The starting design is a 119-residue nanobody modelled against the helices of FliT, a flagellar protein from Shewanella.

Target sequence: MQHAEDARQLRQQISTLLKEMELAVANGQWQRIRALDKRMVQLLNVCNTPELQGLQQQLQPIIARQYRQLLGKIDTAKSELESKMRQHVSDKEGLEAYQASVDGRLW

Starting design: QVQLVESGGGLVQAGGSLRLSCAASGSDLSDYIAGWYRQAPGKQRELVAAIADAGFAVYADSVKGRFTISRDNAKNTVYLQMNSLKPGDTAVYYCNLRDIDVNSGRQYWGQGTQVTVSS

The predicted pose of the binder on its target:
């Protein structure tokens, strides 16, 4: 009876945490995602007992799918930021090349 | 100062296996997403696999089912088990640690380890 109530409460906490992580990603709240990830580690440690193995096995594929989506979105967001920074440098280099070529028009 | 040292690369025949290791010093792995990237000659560096502190991972489509990333925070080490290797896996493999916060500039790269897969 005690373990069934504990499992229900932990399932609800993990489900809420996953929803909060999804929302934080959608809103670009990356500092919040760091805190939520650490919270997930804490909850998974609580679930890592023989009495809660059934809960852990049931939740593992659900959490794994959400984390795959999270990690993919983080990688995409970082790549987009890095691409914008590279484009900015390329635009500056192109402007500098254009200014140099104005004195020696090729056509 | 955070340092990452990769090891375990080398020459292997197609169908073979290698296990890469990345030992971190100067910071705990638990503060970062750990990953492996690779770069073949003339190509852009690409993500191979990444793993969160919570232990869940993502993989490039080209390596799914063949490669497994893992982390051992107690040893401050990240691993890449590479099975069923193909010549197309030939590249320099880099270990990476990066902050989950996209806007943070905190990330670190290893010097790389060469993996060469012969036909």
């Amino acid at each position: 009876m005690q373990h069934a109530e504990d499992a229900r409460q932990l399932r609800q906490q993990i489900s809420t945490l996953l929803k909060e992580m999804e929302l934080a990603v959608a809103n670009g709240q990356w500092q919040r995602i760091r805190a939520l990830d650490k919270r997930m580690v804490q909850l998974l440690n609580v679930c890592n007992t023989p009495e809660l193995q059934g809960l852990q096995q049931q939740l593992q594929p659900i959490i794994a799918r959400q984390y795959r989506q999270l990690l993919g979105k983080i990688d995409t967001a970082k790549s987009e930021l890095e691409s914008k920074m590279r484009q900015h440098v390329s635009d500056k280099e192109g402007l500098e090349a254009y200014q140099a070529s104005v004195d020696g028009r090729l056509w | 100062q955070v340092q990452l040292v990769e090891s375990g690369g080398g020459l292997v025949q197609a169908g073979g296996s290698l296990r890469l290791s990345c030992a971190a010093s100067g910071s705990d792995l638990s503060d970062y997403i750990a990953g492996w990237y690779r770069q073949a000659p003339g190509k852009q560096r690409e993500l191979v696999a990444a793993i969160a502190d919570a232990g869940f991972a993502v993989y490039a489509d080209s390596v799914k089912g063949r490669f497994t990333i893992s982390r051992d925070n107690a040893k401050n080490t990240v691993y890449l088990q590479m099975n069923s290797l193909k010549p197309g896996d030939t590249a320099v493999y880099y270990c990476n640690l990066r902050d989950i916060d996209v806007n943070s500039g905190r990330q670190y790269w290893g010097q790389g380890t060469q993996v060469t897969v012969s036909s």

Residues are numbered sequentially along each chain, not by an antibody scheme. Every structure and outcome here comes from computation, with nothing measured at the bench.

All three binding loops meet the target. In CDR2, F56 rests on a largely nonpolar patch around target Y67. In CDR3, I100 and V102 cover a second patch around target W30 and I74, while I33 of CDR1 lies between the two. Salt bridges join binder D31 to target K38, binder R98 to target D75, and binder D99 and D101 to target R34. Each variant carries substitutions in the binder and is compared with the working design, meaning the best so far.

The first substitution, Q107E, puts a negative charge on a CDR3 residue that grazes target E82. Predicted affinity falls. The variant cannot be placed reliably on the target, so repulsion between the two glutamates is only a possible explanation.

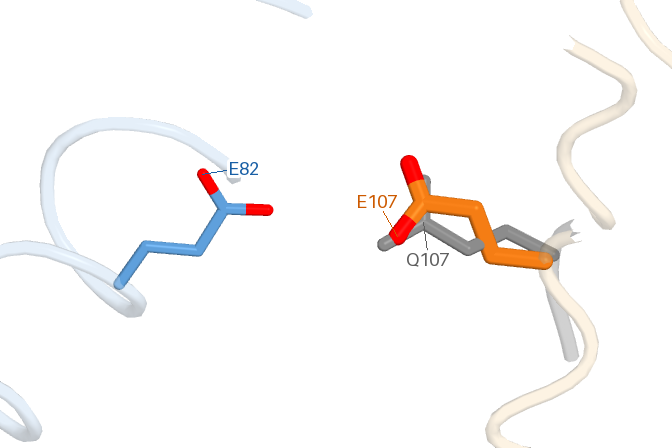
Q107E is overlaid on the starting pose near target E82, with the old side chain in gray, the new one in orange and the target's residues in blue. Dashes in these pictures mark polar contacts in a single prediction; the text counts only contacts that most of the models share.

A52N and N103F come as a pair. In CDR2, A52 sits against target Y67 and L71, while N103 in CDR3 brushes target W30. Predicted affinity drops sharply, and the binding mode becomes uncertain. Asparagine may be too large and polar for the alanine's place, though either substitution could be responsible.

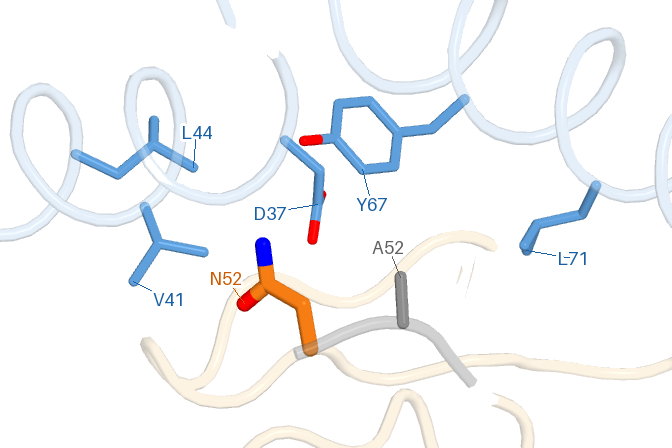
A52N is shown with target D37, V41, L44, Y67 and L71.

The next variant combines A57V, at a CDR2 position just reaching target R68 and L71, with V102D. The original V102 nestles among target W30, I74, A77 and K78 and makes a backbone hydrogen bond to that lysine. There is a large fall in predicted affinity, with no dependable pose. Burying a carboxylate among nonpolar groups is usually costly, which makes V102D the likelier cause.

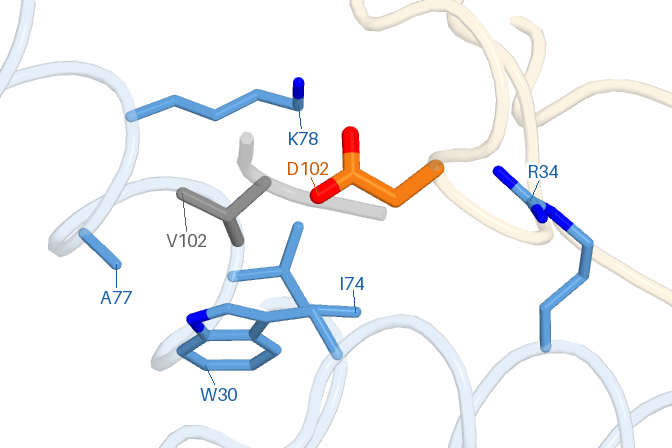
V102D is overlaid on the working design's pose among target W30, I74, A77 and K78.

D99S replaces a CDR3 aspartate that pairs with target R34. Predicted affinity is essentially unchanged, and the substitution is not kept. The serine only skims target I74. Binder D101 also loses its bridge to target R34, but binder D31 gains one, suggesting that nearby acidic residues can cover for one another.

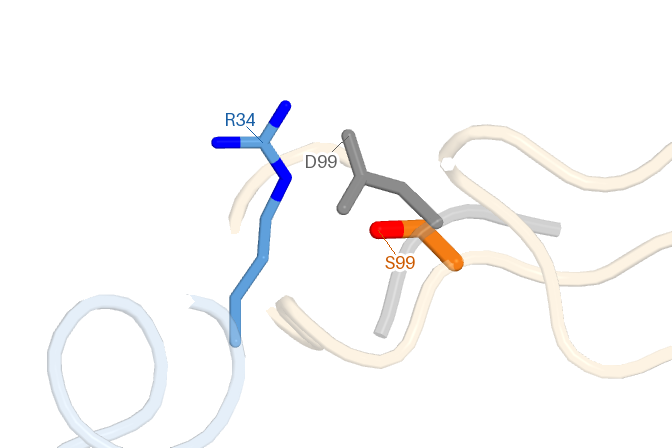
D99S is shown beside target R34.

I100D and V102F alter both nonpolar residues in this stretch of CDR3. I100 lies against target I33, R34, D37 and I74, next to V102 in its site by target W30. Predicted affinity falls steeply. No trustworthy pose emerges, but an acid near target D37 and a bulky ring in the valine's space are both plausible liabilities.

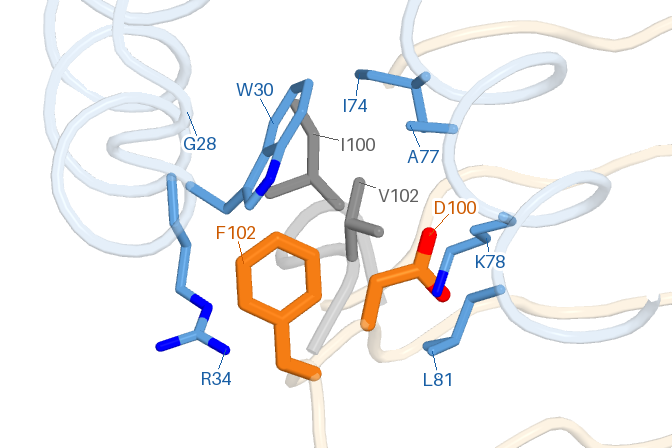
I100D and V102F are overlaid on the working design's pose near target W30, R34, I74 and K78.

Another pair, I33F and V102Y, introduces two aromatic rings. Binder I33 touches target L71 and I74, and V102 shares the I74 contact. The loss in predicted affinity is large, and the complex is poorly defined. Either ring may crowd a surface that fits a smaller, branched side chain.

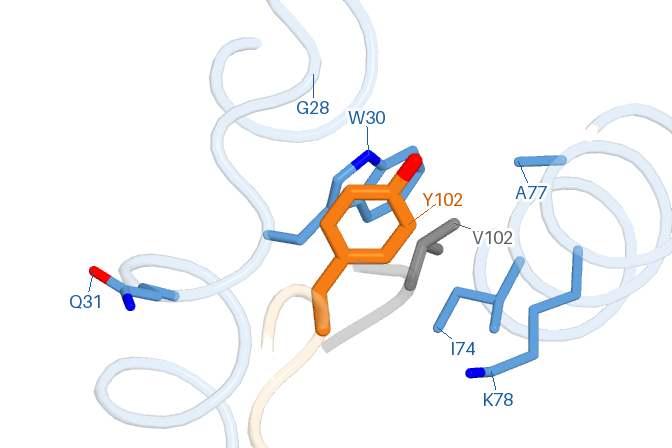
V102Y is overlaid on the working design's pose with target W30, Q31, I74, A77 and K78.

A57T is combined with Q107E. Both original residues make only glancing contacts, A57 with target R68 and L71, and Q107 with target E82. Predicted affinity falls a long way, further than with Q107E alone. That suggests the branched threonine adds a cost, although there is no reliable pose to show how.

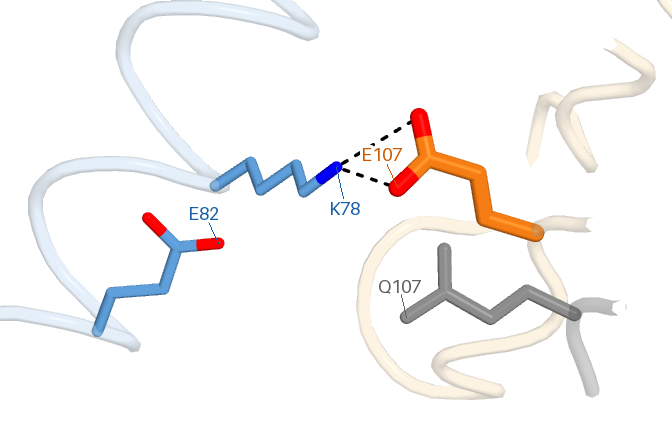
Q107E is shown with target K78 and E82.

F56I exchanges the CDR2 phenylalanine, which spans target L44, Q60, I63, A64 and Y67, for a smaller nonpolar residue. Predicted affinity declines. Isoleucine keeps all those partners except Q60, but its neighbours shift: binder A54 moves from target Y67 to M40 and V41, and binder V58 loses target L71. The ring probably helps to seat the whole loop.

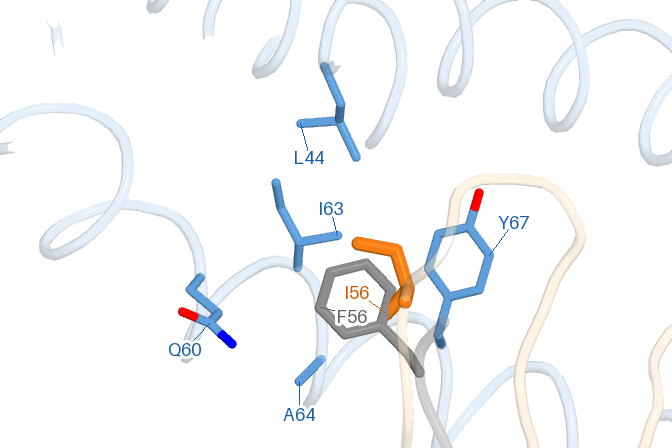
F56I is shown among target L44, Q60, I63, A64 and Y67.

G105A and Q107E are made together in CDR3. G105 has no lasting contact with the target, and Q107 lies just within reach of target E82. Predicted affinity rises, and this variant becomes the working design.

The contacts do not explain the gain. A105 still has no steady partner, binder E107 and R106 sit near like charges on target E82 and R34 respectively, and binder D101 loses target Q31. Since Q107E alone was unfavorable, G105A appears to help in its presence, perhaps because alanine restricts a loop that glycine leaves flexible.

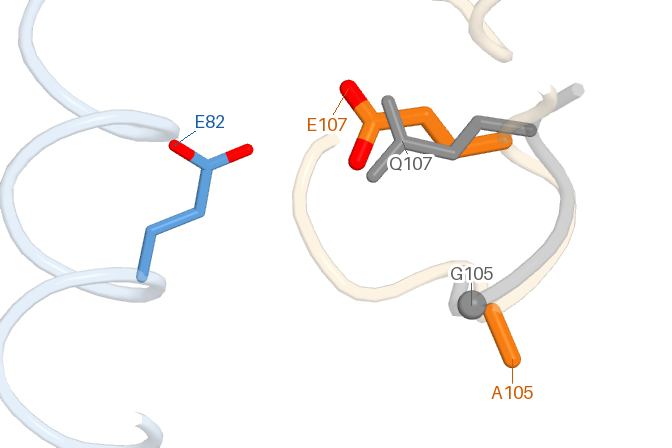
G105A and Q107E are shown with target E82.

With A105 and E107 carried forward, F56W enlarges the ring that rests on target L44, Y67 and their neighbours. Predicted affinity plunges, and the variant has no well-defined position on the target. Tryptophan is aromatic too, but its double ring may not fit this patch.

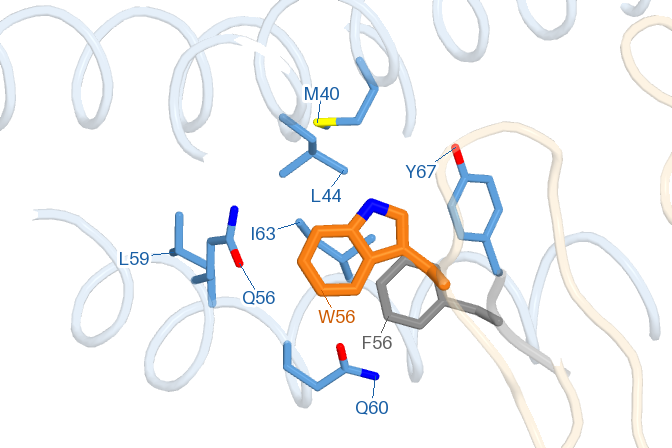
F56W is shown with target M40, L44, Q60, I63 and Y67.

F56V shrinks the same side chain, while E107S removes the charge beside target E82. Together they lower predicted affinity greatly. Valine retains target I63, A64 and Y67 but misses L44 and Q60, and serine finds no steady partner. Elsewhere, binder I33 loses target I74, and framework Y37 loses a hydrogen bond to target D75. An underfilled patch may let the binder shift, though the two substitutions' effects cannot be separated.

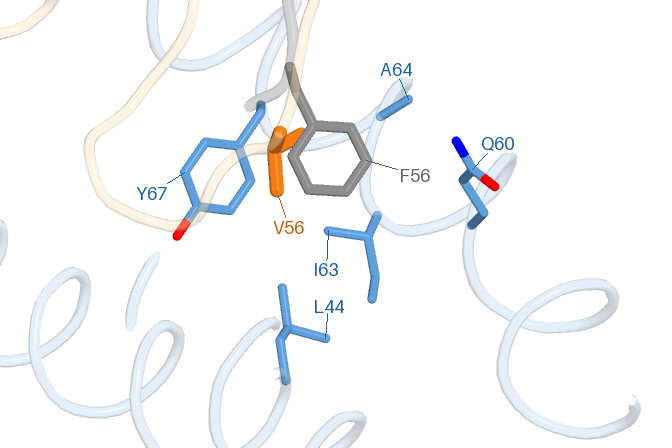
F56V is shown among target L44, Q60, I63, A64 and Y67.

A57W places a large ring where alanine skirts target R68 and L71, and V102D accompanies it in the site between target W30 and K78. Predicted affinity is far lower, with no credible pose. Both variants containing D102 fare badly, consistent with a site that disfavors charge, but both also change position 57.

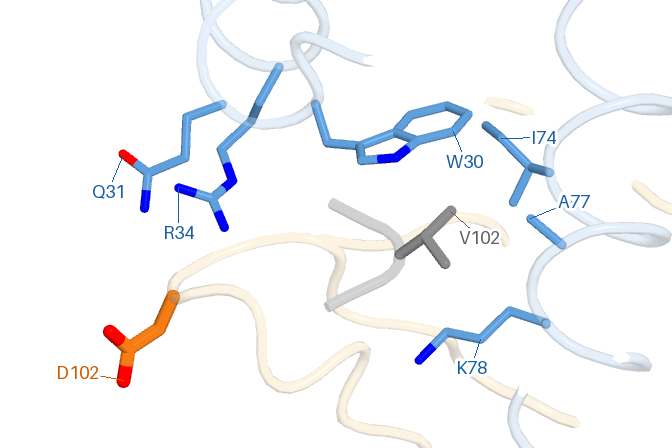
V102D is overlaid on the working design's pose near target W30, R34, I74 and K78.

D101T replaces the CDR3 aspartate that leans on target W30 and forms a salt bridge with target R34. Predicted affinity falls sharply, leaving the pose uncertain. The same bridge was lost without penalty in the D99S variant, so D101 may also matter for its fit against the tryptophan or for the shape of the loop.

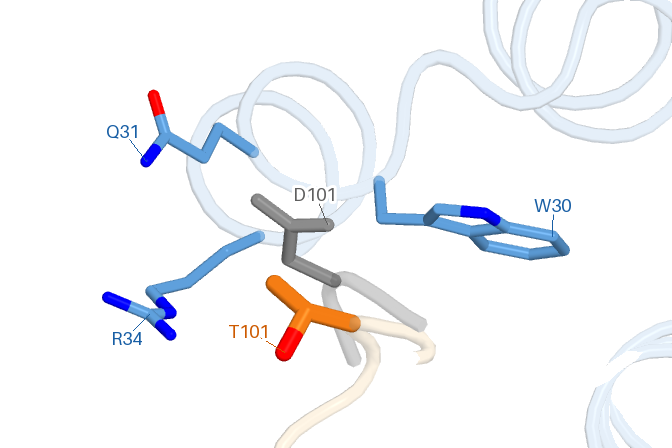
D101T is shown with target W30, Q31 and R34.

V102F is now made alone, changing the valine held by target W30, I74, A77 and K78. A steep fall in predicted affinity follows, and the new contacts cannot be assigned reliably. Because phenylalanine is also nonpolar, size or shape is the likely problem.

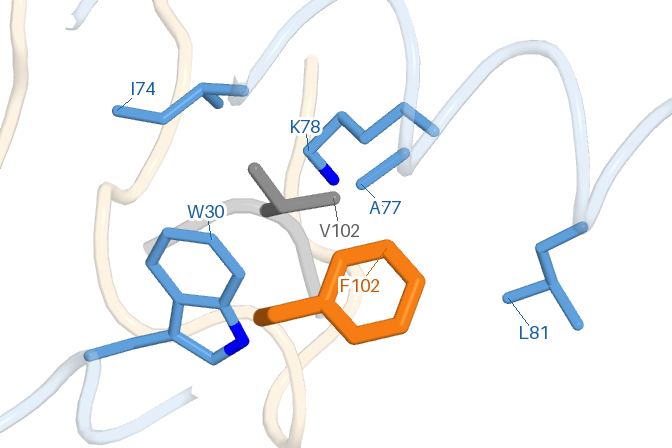
V102F is shown among target W30, I74, A77, K78 and L81.

I33V trims the binder side chain touching target L71 and I74, while A52T enlarges the one against target Y67. Predicted affinity drops heavily. V33 keeps target L71 but no longer reaches I74, and T52 stays on target Y67. Lost packing, or a polar branch in a tight space, could explain why such modest changes cost so much.

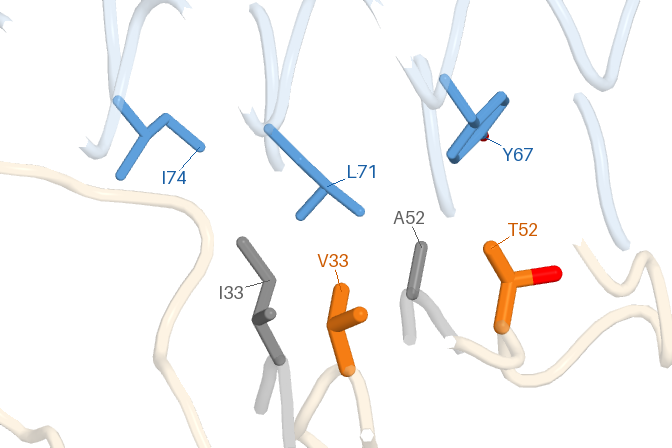
I33V and A52T are shown with target Y67, L71 and I74.

V58L lengthens a CDR2 side chain that rests on target L71. Predicted affinity rises, and L58 joins the working design. Leucine preserves that contact and also reaches target R68. Arginine has a nonpolar stretch beneath its charged tip, so the gain probably comes from covering more surface without disturbing the existing fit.

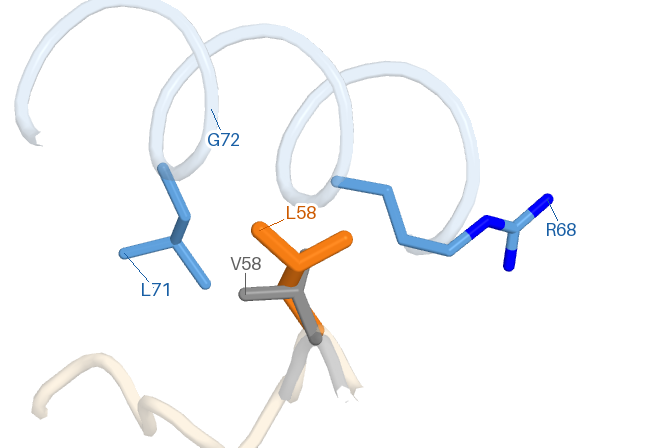
V58L is shown beside target R68, L71 and G72.

R106K changes a CDR3 arginine lying close to another positive charge, target R34. Predicted affinity holds about level, so R106 stays. Lysine makes no persistent contact with the target, which suggests that the close approach of like charges was costing little.

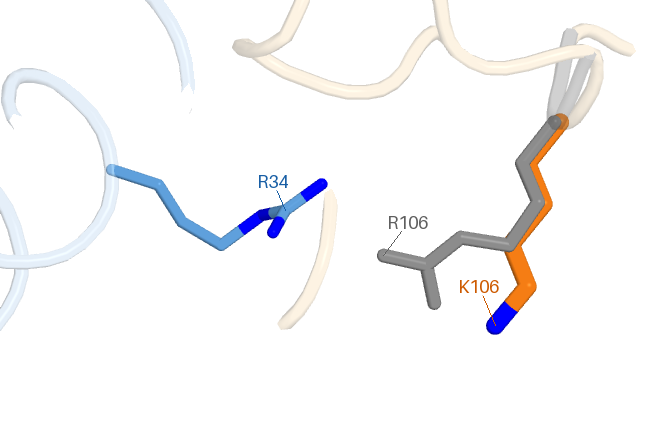
R106K is shown with target R34.

F56P puts proline in place of the ring that covers target L44, Q60, I63, A64 and Y67. Predicted affinity goes down. Proline touches only the last three, so reduced coverage is again a likely cause, possibly along with its constraint on the backbone.

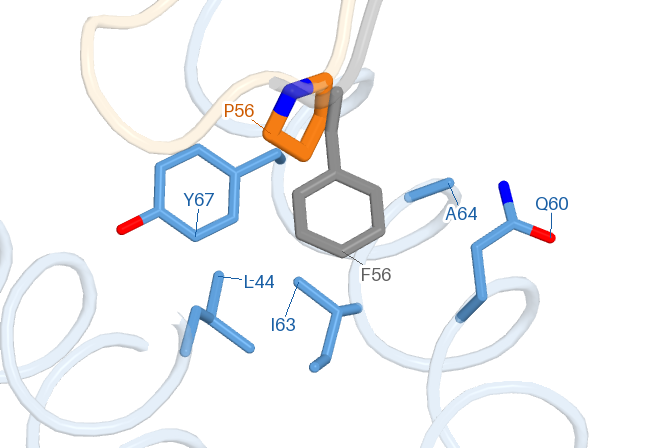
F56P is shown among target L44, Q60, I63, A64 and Y67.

E107Y replaces the glutamate that sits near the like charge of target E82. Predicted affinity falls. Tyrosine lies against target K78 and E82 and forms a hydrogen bond with the latter, so the contacts do not account for the loss. A more attractive local interaction need not improve the complex as a whole.

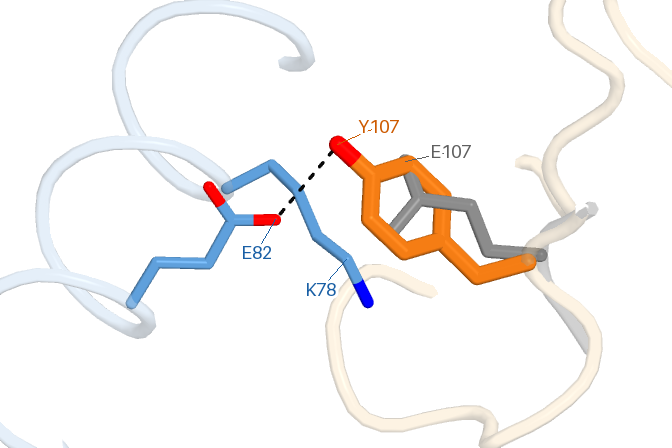
E107Y is shown beside target K78 and E82.

The best design overall carries V58L, G105A and Q107E. Its predicted affinity is far above that of the start, and its interface is modelled with confidence.

Final design: QVQLVESGGGLVQAGGSLRLSCAASGSDLSDYIAGWYRQAPGKQRELVAAIADAGFALYADSVKGRFTISRDNAKNTVYLQMNSLKPGDTAVYYCNLRDIDVNSAREYWGQGTQVTVSS

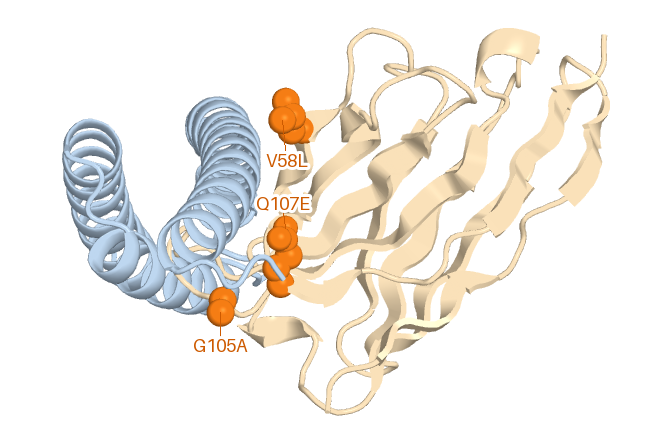
The final complex shows the target in pale blue and the binder in pale orange, with side chains that differ from the start as orange spheres.

Against FliT, the predictions favor nonpolar side chains of closely matched size on two patches. Around target Y67 and L71, they prefer phenylalanine at binder position 56 to isoleucine, proline or tryptophan, and leucine at 58 for its reach to target R68. Binder I33 and A52 are best retained, although they were changed only in pairs of substitutions. Around target W30, the favored arrangement is binder I100, D101 and a compact V102.

Polar contacts surround this core: binder D31 with target K38, binder D99 and D101 with target R34, binder R98 and Y37 with target D75, and framework R45 with target E82. Binder position 99 tolerates serine and 106 tolerates lysine, while A105 and E107 are favored as a pair. The predictions argue against resizing F56, replacing D101 with threonine or putting an aromatic ring at 102. Less directly, they also discourage acids at 100 or 102 and larger residues at 57.